# Side-chain choices in a minibinder against GTA-gp10

The target is the phage tail tube protein GTA-gp10 from Pseudomonas.

Target sequence: MGALREAQWQYDNAEPDPESHQQEAERVWIDNGVAELMARRDYQFPIHGKLVGVTYERFALAVDEYAMSELGRAEISDSVLGRLMLAAMGKVPCDAKAAAEEIMGCANPQSVLEQLARDLLAPFALPGIQAAAEQAREP

Starting binder sequence: MTIEEYAKSPSMLDLVLLLLEYDEKGKPPTKEELRAIGMMLYNFIIKNRKRMPQEIVDLLYEVKAQL

All structures and binding changes described here are computed predictions, not laboratory measurements.

## The outer helices and the binder's tail

Step 1 makes the mutation L67->S at the binder's C-terminus, where leucine rests against target A88 and M89. If this change were made, binding would probably be unaffected. Serine keeps the contact with target M89 but not A88, while binder P53 and V63 pick up target L71 and L86, respectively. The chain end seems not to need a large hydrophobic group. The starting design remains the parent sequence, the best so far and the basis for the next mutation.

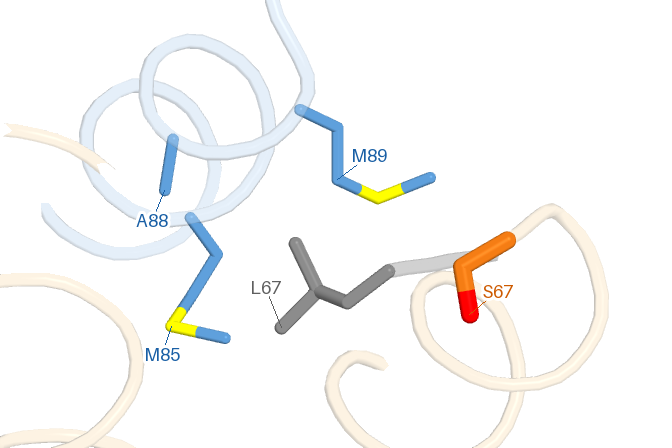
L67->S beside target M85, A88 and M89, with the old side chain in gray, the new one in orange and target residues in blue. In every panel, a dashed line is a polar contact in that particular model; the description keeps to bonds found in a majority of the models.

Step 2, Y6->L, replaces a helix 1 tyrosine that hydrogen-bonds to target R40. Under this mutation, predicted affinity holds steady, and the parent sequence keeps tyrosine. Leucine has no hydroxyl and makes no lasting target contact. Either the lost bond is worth little, or a new one between binder Q66 and target K91 offsets it.

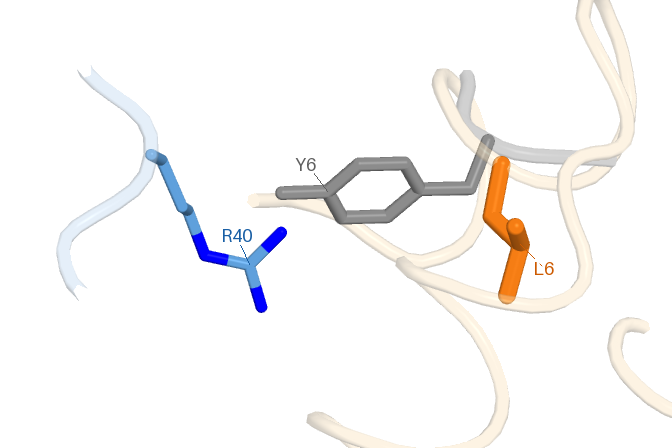
Y6->L, shown with target R40.

Step 3, E55->K, reverses a charge in helix 4, where glutamate only grazes target I76. The binder is expected to bind just as tightly, so the mutation is set aside. Lysine brushes target E75 and I76 without forming a salt bridge. Charges at the rim of an interface are often screened by water, which may explain why either sign is tolerated.

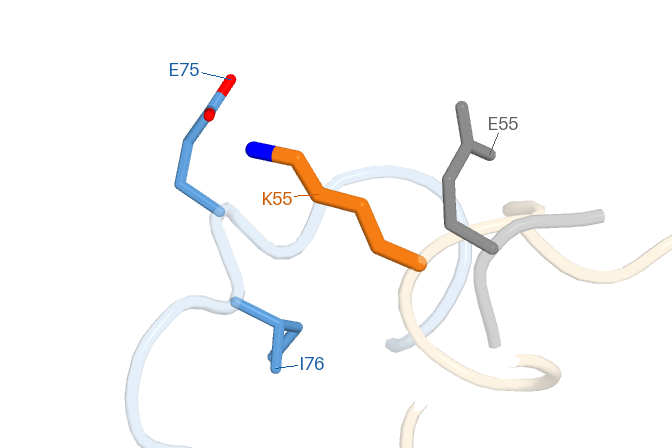
E55->K, shown with target E75 and I76.

## Around target D64 and M89

Step 4, P10->D, alters the loop leading into helix 2, where proline has no persistent contact with the target. Predicted binding after this mutation is much stronger, and D10 enters the parent sequence. Aspartate itself only skims target D64, which hardly explains the gain. Nearby, binder M12 gains packing against target V63, D64 and I103, although binder L15, L41 and M52 lose some contacts. The effect may be indirect: an acidic residue near the start of a helix can stabilize it, and here that could seat M12 more favorably.

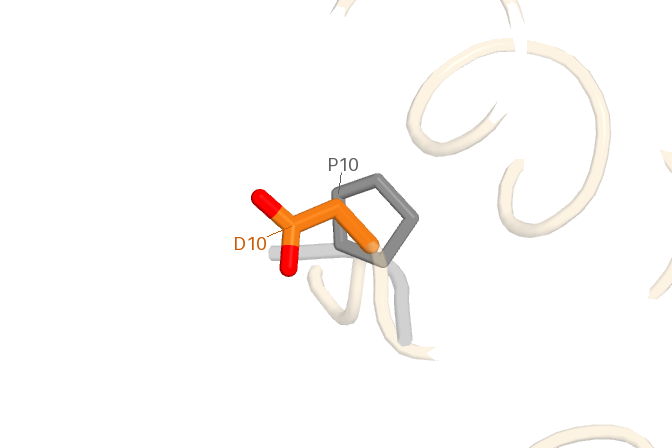
P10->D, with no target residue close enough to be drawn.

Step 5, V63->I, enlarges a binder residue in helix 4 that lies against target M85 and M89. The prediction classes this mutant as affinity-neutral, and valine stays. Isoleucine meets the same methionines, and binder I56 gains contact with target L81. Methionine is flexible, so this patch probably adjusts to either branched side chain.

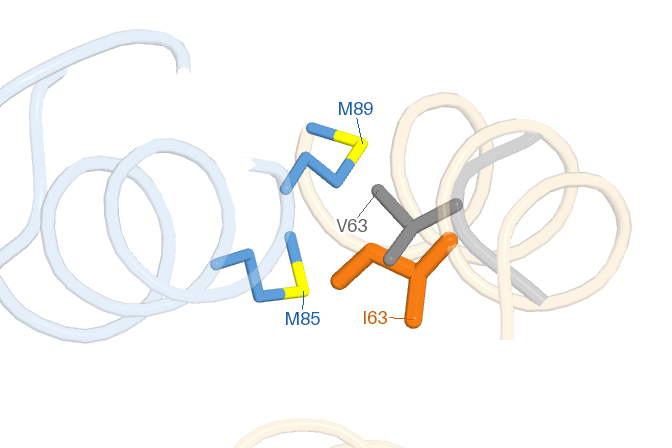
Binder V63->I, shown with target M85 and M89.

Step 6 is M12->N in helix 2. The methionine packs against target V63, D64, A67 and I103, and its backbone hydrogen-bonds to that same D64. The computed verdict is detrimental, so the parent sequence retains M12. Asparagine preserves the backbone bond and the packing with target D64 but loses the hydrophobic partners. A short, polar amide is probably a poor substitute for a long nonpolar chain on this surface.

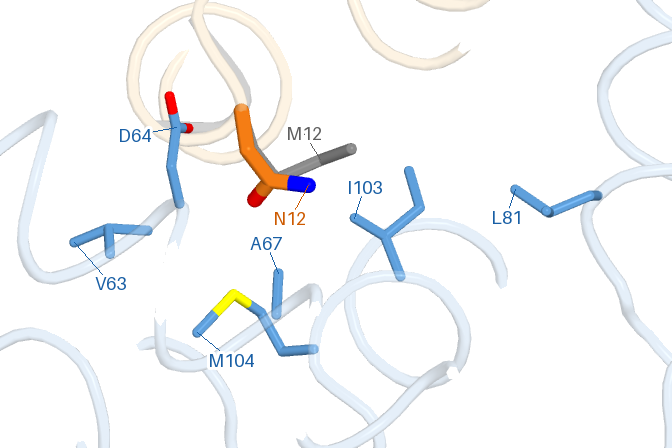
M12->N, shown with target V63, D64, A67, L81, I103 and M104.

Step 7, D10->H, exchanges the loop aspartate that lightly touches target D64. With histidine here, binding would probably be severely compromised, and D10 is kept. Histidine finds no steady partner, and packing shifts elsewhere: among other changes, binder M12 loses target V63 while binder L15 regains target I103. Since proline and histidine both fare far worse than aspartate, the benefit in step 4 likely comes from aspartate's own charge or shape, beyond simply removing proline.

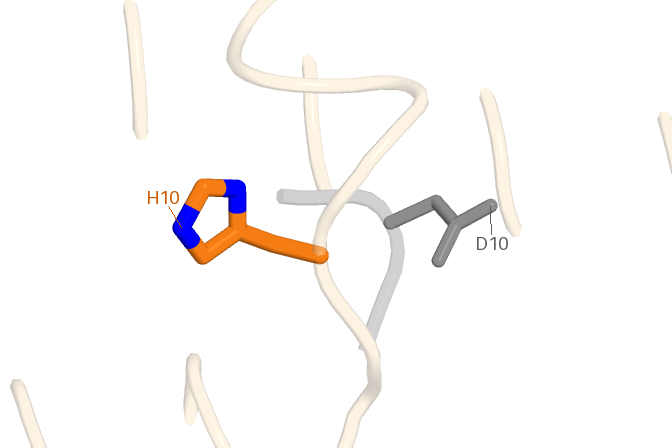
D10->H, with no target residue near enough to be shown.

Step 8, L67->F, returns to the terminal leucine, which in the current parent sequence only brushes target A88. Modelled affinity stays level, and the mutation is not carried forward. The ring settles against target M89, a reasonable partner for an aromatic group. Chain ends tend to be mobile, which may be why neither serine nor phenylalanine makes a difference here.

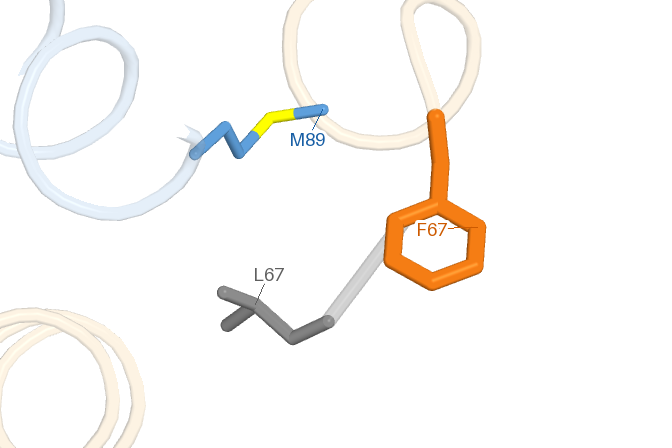
L67->F beside target M89, with the old binder laid onto the new pose.

## The hydrophobic face and its borders

Step 9, L13->V, shortens a helix 2 residue nestled among target Y56, F59, A60, V63 and L113. The variant is expected to bind about as tightly as the parent sequence, which keeps leucine. Valine reaches all of these except L113, and binder L17 slips away from target Y56. The smaller hydrophobic group apparently fills enough of the pocket.

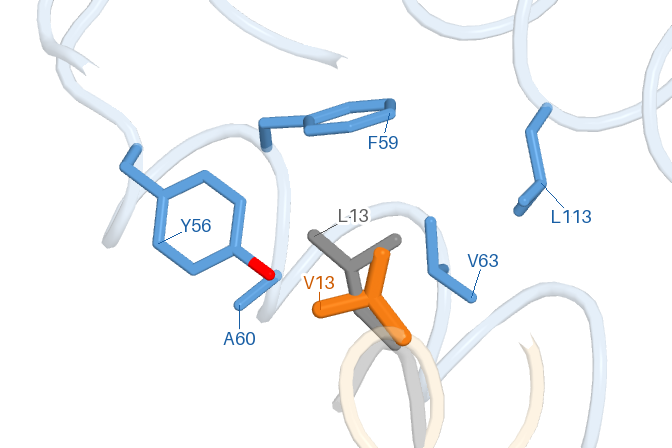
L13->V, shown with target Y56, F59, A60, V63 and L113.

Step 10, L41->I, moves the branch point of a helix 3 side chain that contacts target L84 and M85. Computed binding afterward is essentially the same, so leucine remains. Isoleucine holds those partners and adds target L81, while binder M52 loses L81 and binder M12 loses some packing. The mutation seems to redistribute contacts without a net benefit.

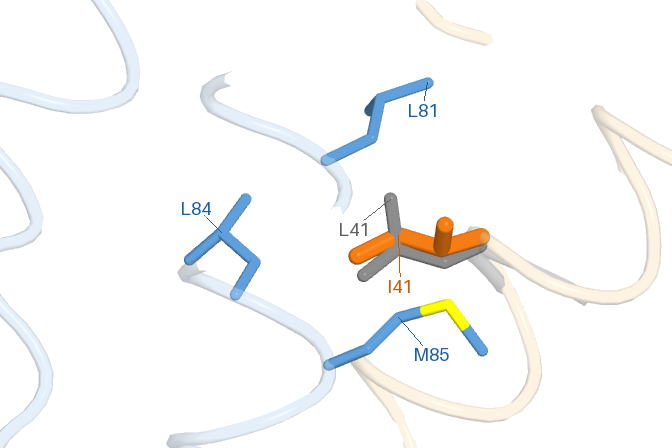
L41->I, shown with target L81, L84 and M85.

Step 11, L59->E, puts a charge in helix 4, where leucine leans on target M85. This mutant is predicted to be affinity-neutral and is not adopted. Glutamate gives up the methionine and only just reaches target S77. The position is probably exposed enough for a carboxylate to remain in water, avoiding the cost of burial.

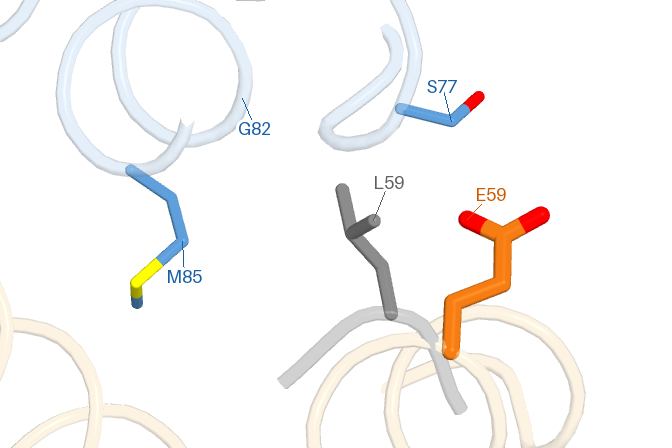
L59->E, shown with target S77, G82 and M85.

Step 12, L17->K, changes a helix 2 leucine that sits against target R40 and Y56. The modelled effect is inconsequential, and the parent sequence stands. Lysine exchanges that packing for a hydrogen bond to the backbone of target M38, while binder L20 gains target A100. The new interactions may roughly repay the ones lost.

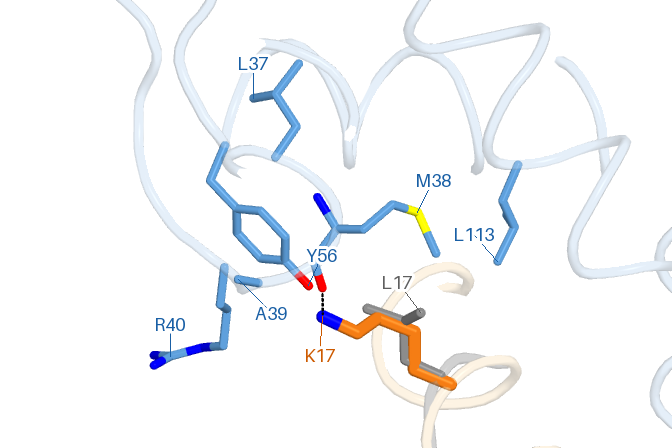
L17->K, shown with target L37, M38, A39, R40, Y56 and L113.

Step 13, L34->Y, places an aromatic ring in helix 3, where leucine touches target A88 and C94. Binding would probably be unchanged by this mutation, so leucine is retained. Tyrosine lies against target A87 and C94 and hydrogen-bonds to the latter's backbone. Among other shifts, binder P29 loses its own contact with target C94, so gains and losses plausibly cancel.

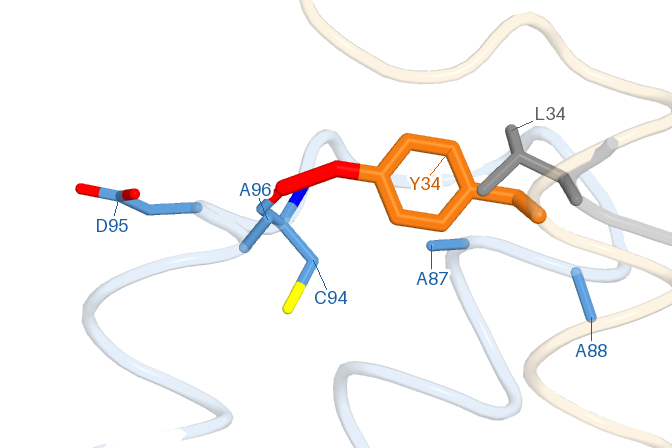
L34->Y, shown with target A87, A88, C94, D95 and A96.

Step 14, M52->F, lies in the loop between helices 3 and 4, where methionine contacts target M68 and L81. Predicted affinity holds steady, and methionine stays. Phenylalanine keeps those partners and adds target L71, but binder M12 and L59 lose some packing. The site seems to accept either large hydrophobic residue without rewarding the extra bulk.

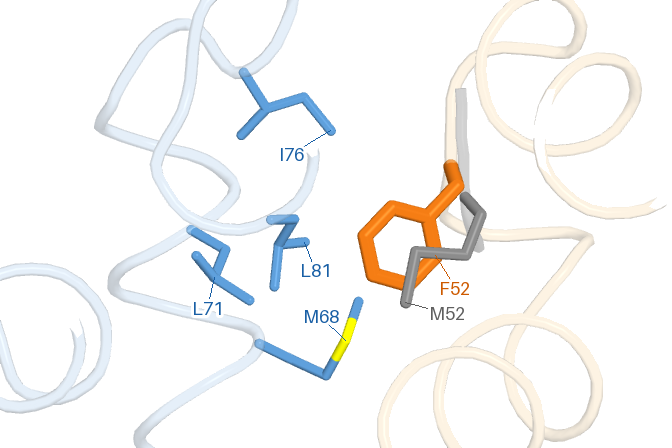
M52->F, shown with target M68, L71, I76 and L81.

Step 15, L20->V, trims a helix 2 side chain that meets target P109 and Q110. With valine, the binder is expected to hold on equally well, and the parent sequence is unchanged. Valine reaches Q110 but not P109 on the target, and binder L17 loses target Y56. The leucine's extra reach appears to contribute little.

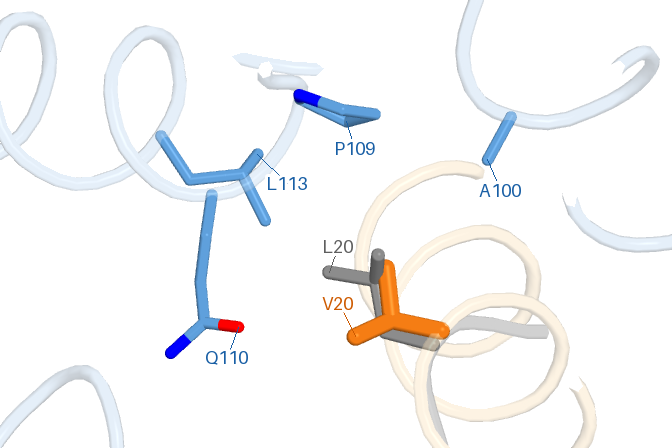
L20->V, shown with target A100, P109, Q110 and L113.

## Facing target M85, A96 and E65

Step 16, L60->A, removes most of a helix 4 side chain that presses against target M85. Predicted binding after this mutation is stronger, and A60 joins D10 in the parent sequence. Alanine scarcely reaches the methionine; elsewhere, binder Y6 gains packing against target R40 and binder M12 loses target V63. These contacts do not clearly explain the improvement. One possibility is that a smaller residue relieves crowding around target M85, which several binder side chains share.

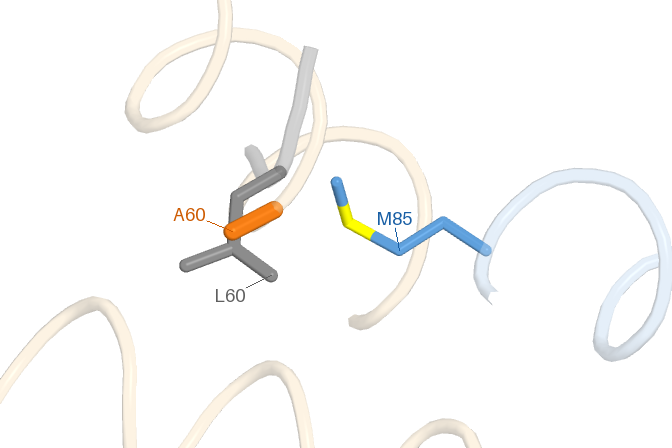
L60->A, shown with target M85.

Step 17, Y22->I, replaces a helix 2 tyrosine in glancing contact with target A96. The prediction classes the mutant as affinity-enhancing, and I22 is carried forward. Isoleucine packs against that alanine, and helix 4 makes new contacts too: binder E55 with target I76, binder L59 with target G82, and binder E62 with target M89. A compact aliphatic group may fit the alanine's methyl better than a long phenol does, letting the binder settle more closely.

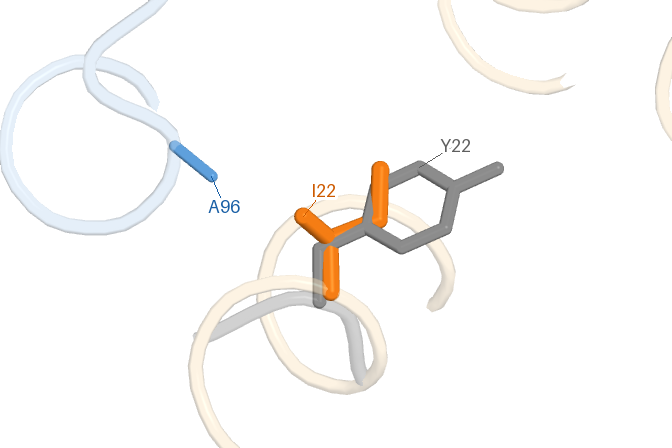
Y22->I, shown with target A96.

Step 18, R51->F, changes a helix 3 arginine that forms a salt bridge with target E65 and lies along target M68. The computed effect is negligible, so arginine remains. Phenylalanine keeps the methionine contact but cannot form the salt bridge. That ion pair may add little, or the ring's packing may make up for it.

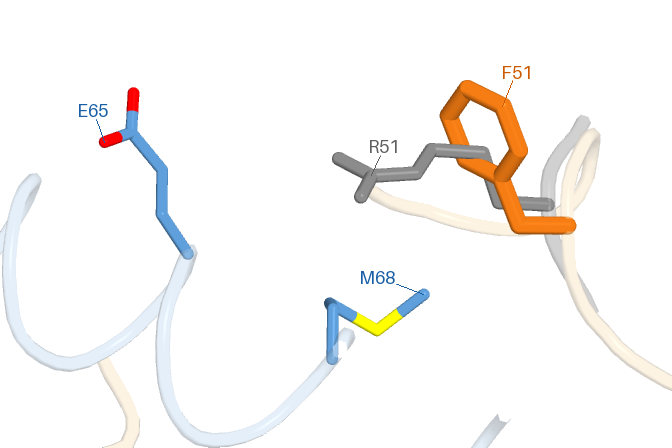
R51->F, shown with target E65 and M68.

## The interface as a whole

The best design in the series carries P10->D, Y22->I and L60->A, and it is predicted to bind far better than the starting design, with a confidently modelled interface.

Final binder sequence: MTIEEYAKSDSMLDLVLLLLEIDEKGKPPTKEELRAIGMMLYNFIIKNRKRMPQEIVDLAYEVKAQL

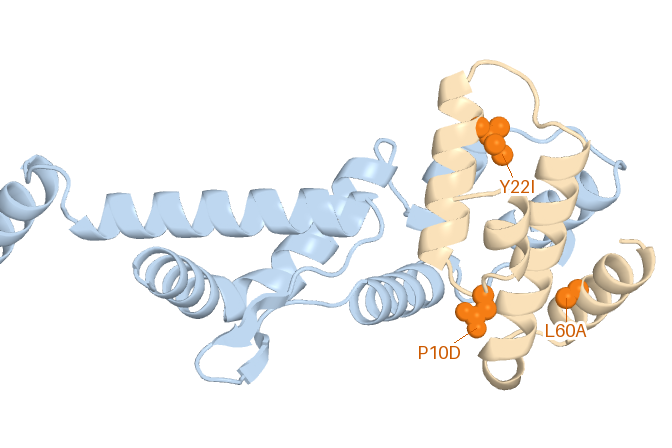
The whole final complex, with the target in pale blue, the binder in pale orange and side chains that differ from the start as orange spheres.

The predictions favor a broad hydrophobic face built from helices 2, 3 and 4. In helix 2, binder M12 covers target A67 and I103, binder L13 occupies the pocket around target F59, and binder V16, L19, L20 and I22 extend across target A96, A100, M104 and P109. Binder F44 and M52 meet target M68, while binder L41, I45, I56, L59 and V63 gather around target M85. Polar contacts border this face, notably from binder Y6 and E21 to target R40 and from binder K47 to target D64. Many of these positions are never mutated here, so their roles rest on the modelled structure alone.

The clearest predicted preferences are for aspartate at binder position 10, a long nonpolar side chain at 12, a compact hydrophobic one at 22 and a small one at 60. The choices to avoid are proline or histidine at 10 above all, followed by asparagine at 12, tyrosine at 22 and leucine at 60. Binder positions 13, 20, 34, 41, 52 and 63 tolerate the aliphatic or aromatic alternatives tried, while 17, 55 and 59 can carry a charge. An added contact alone does not reliably help, and the predictions appear to favor side chains that let the whole face sit well against the target.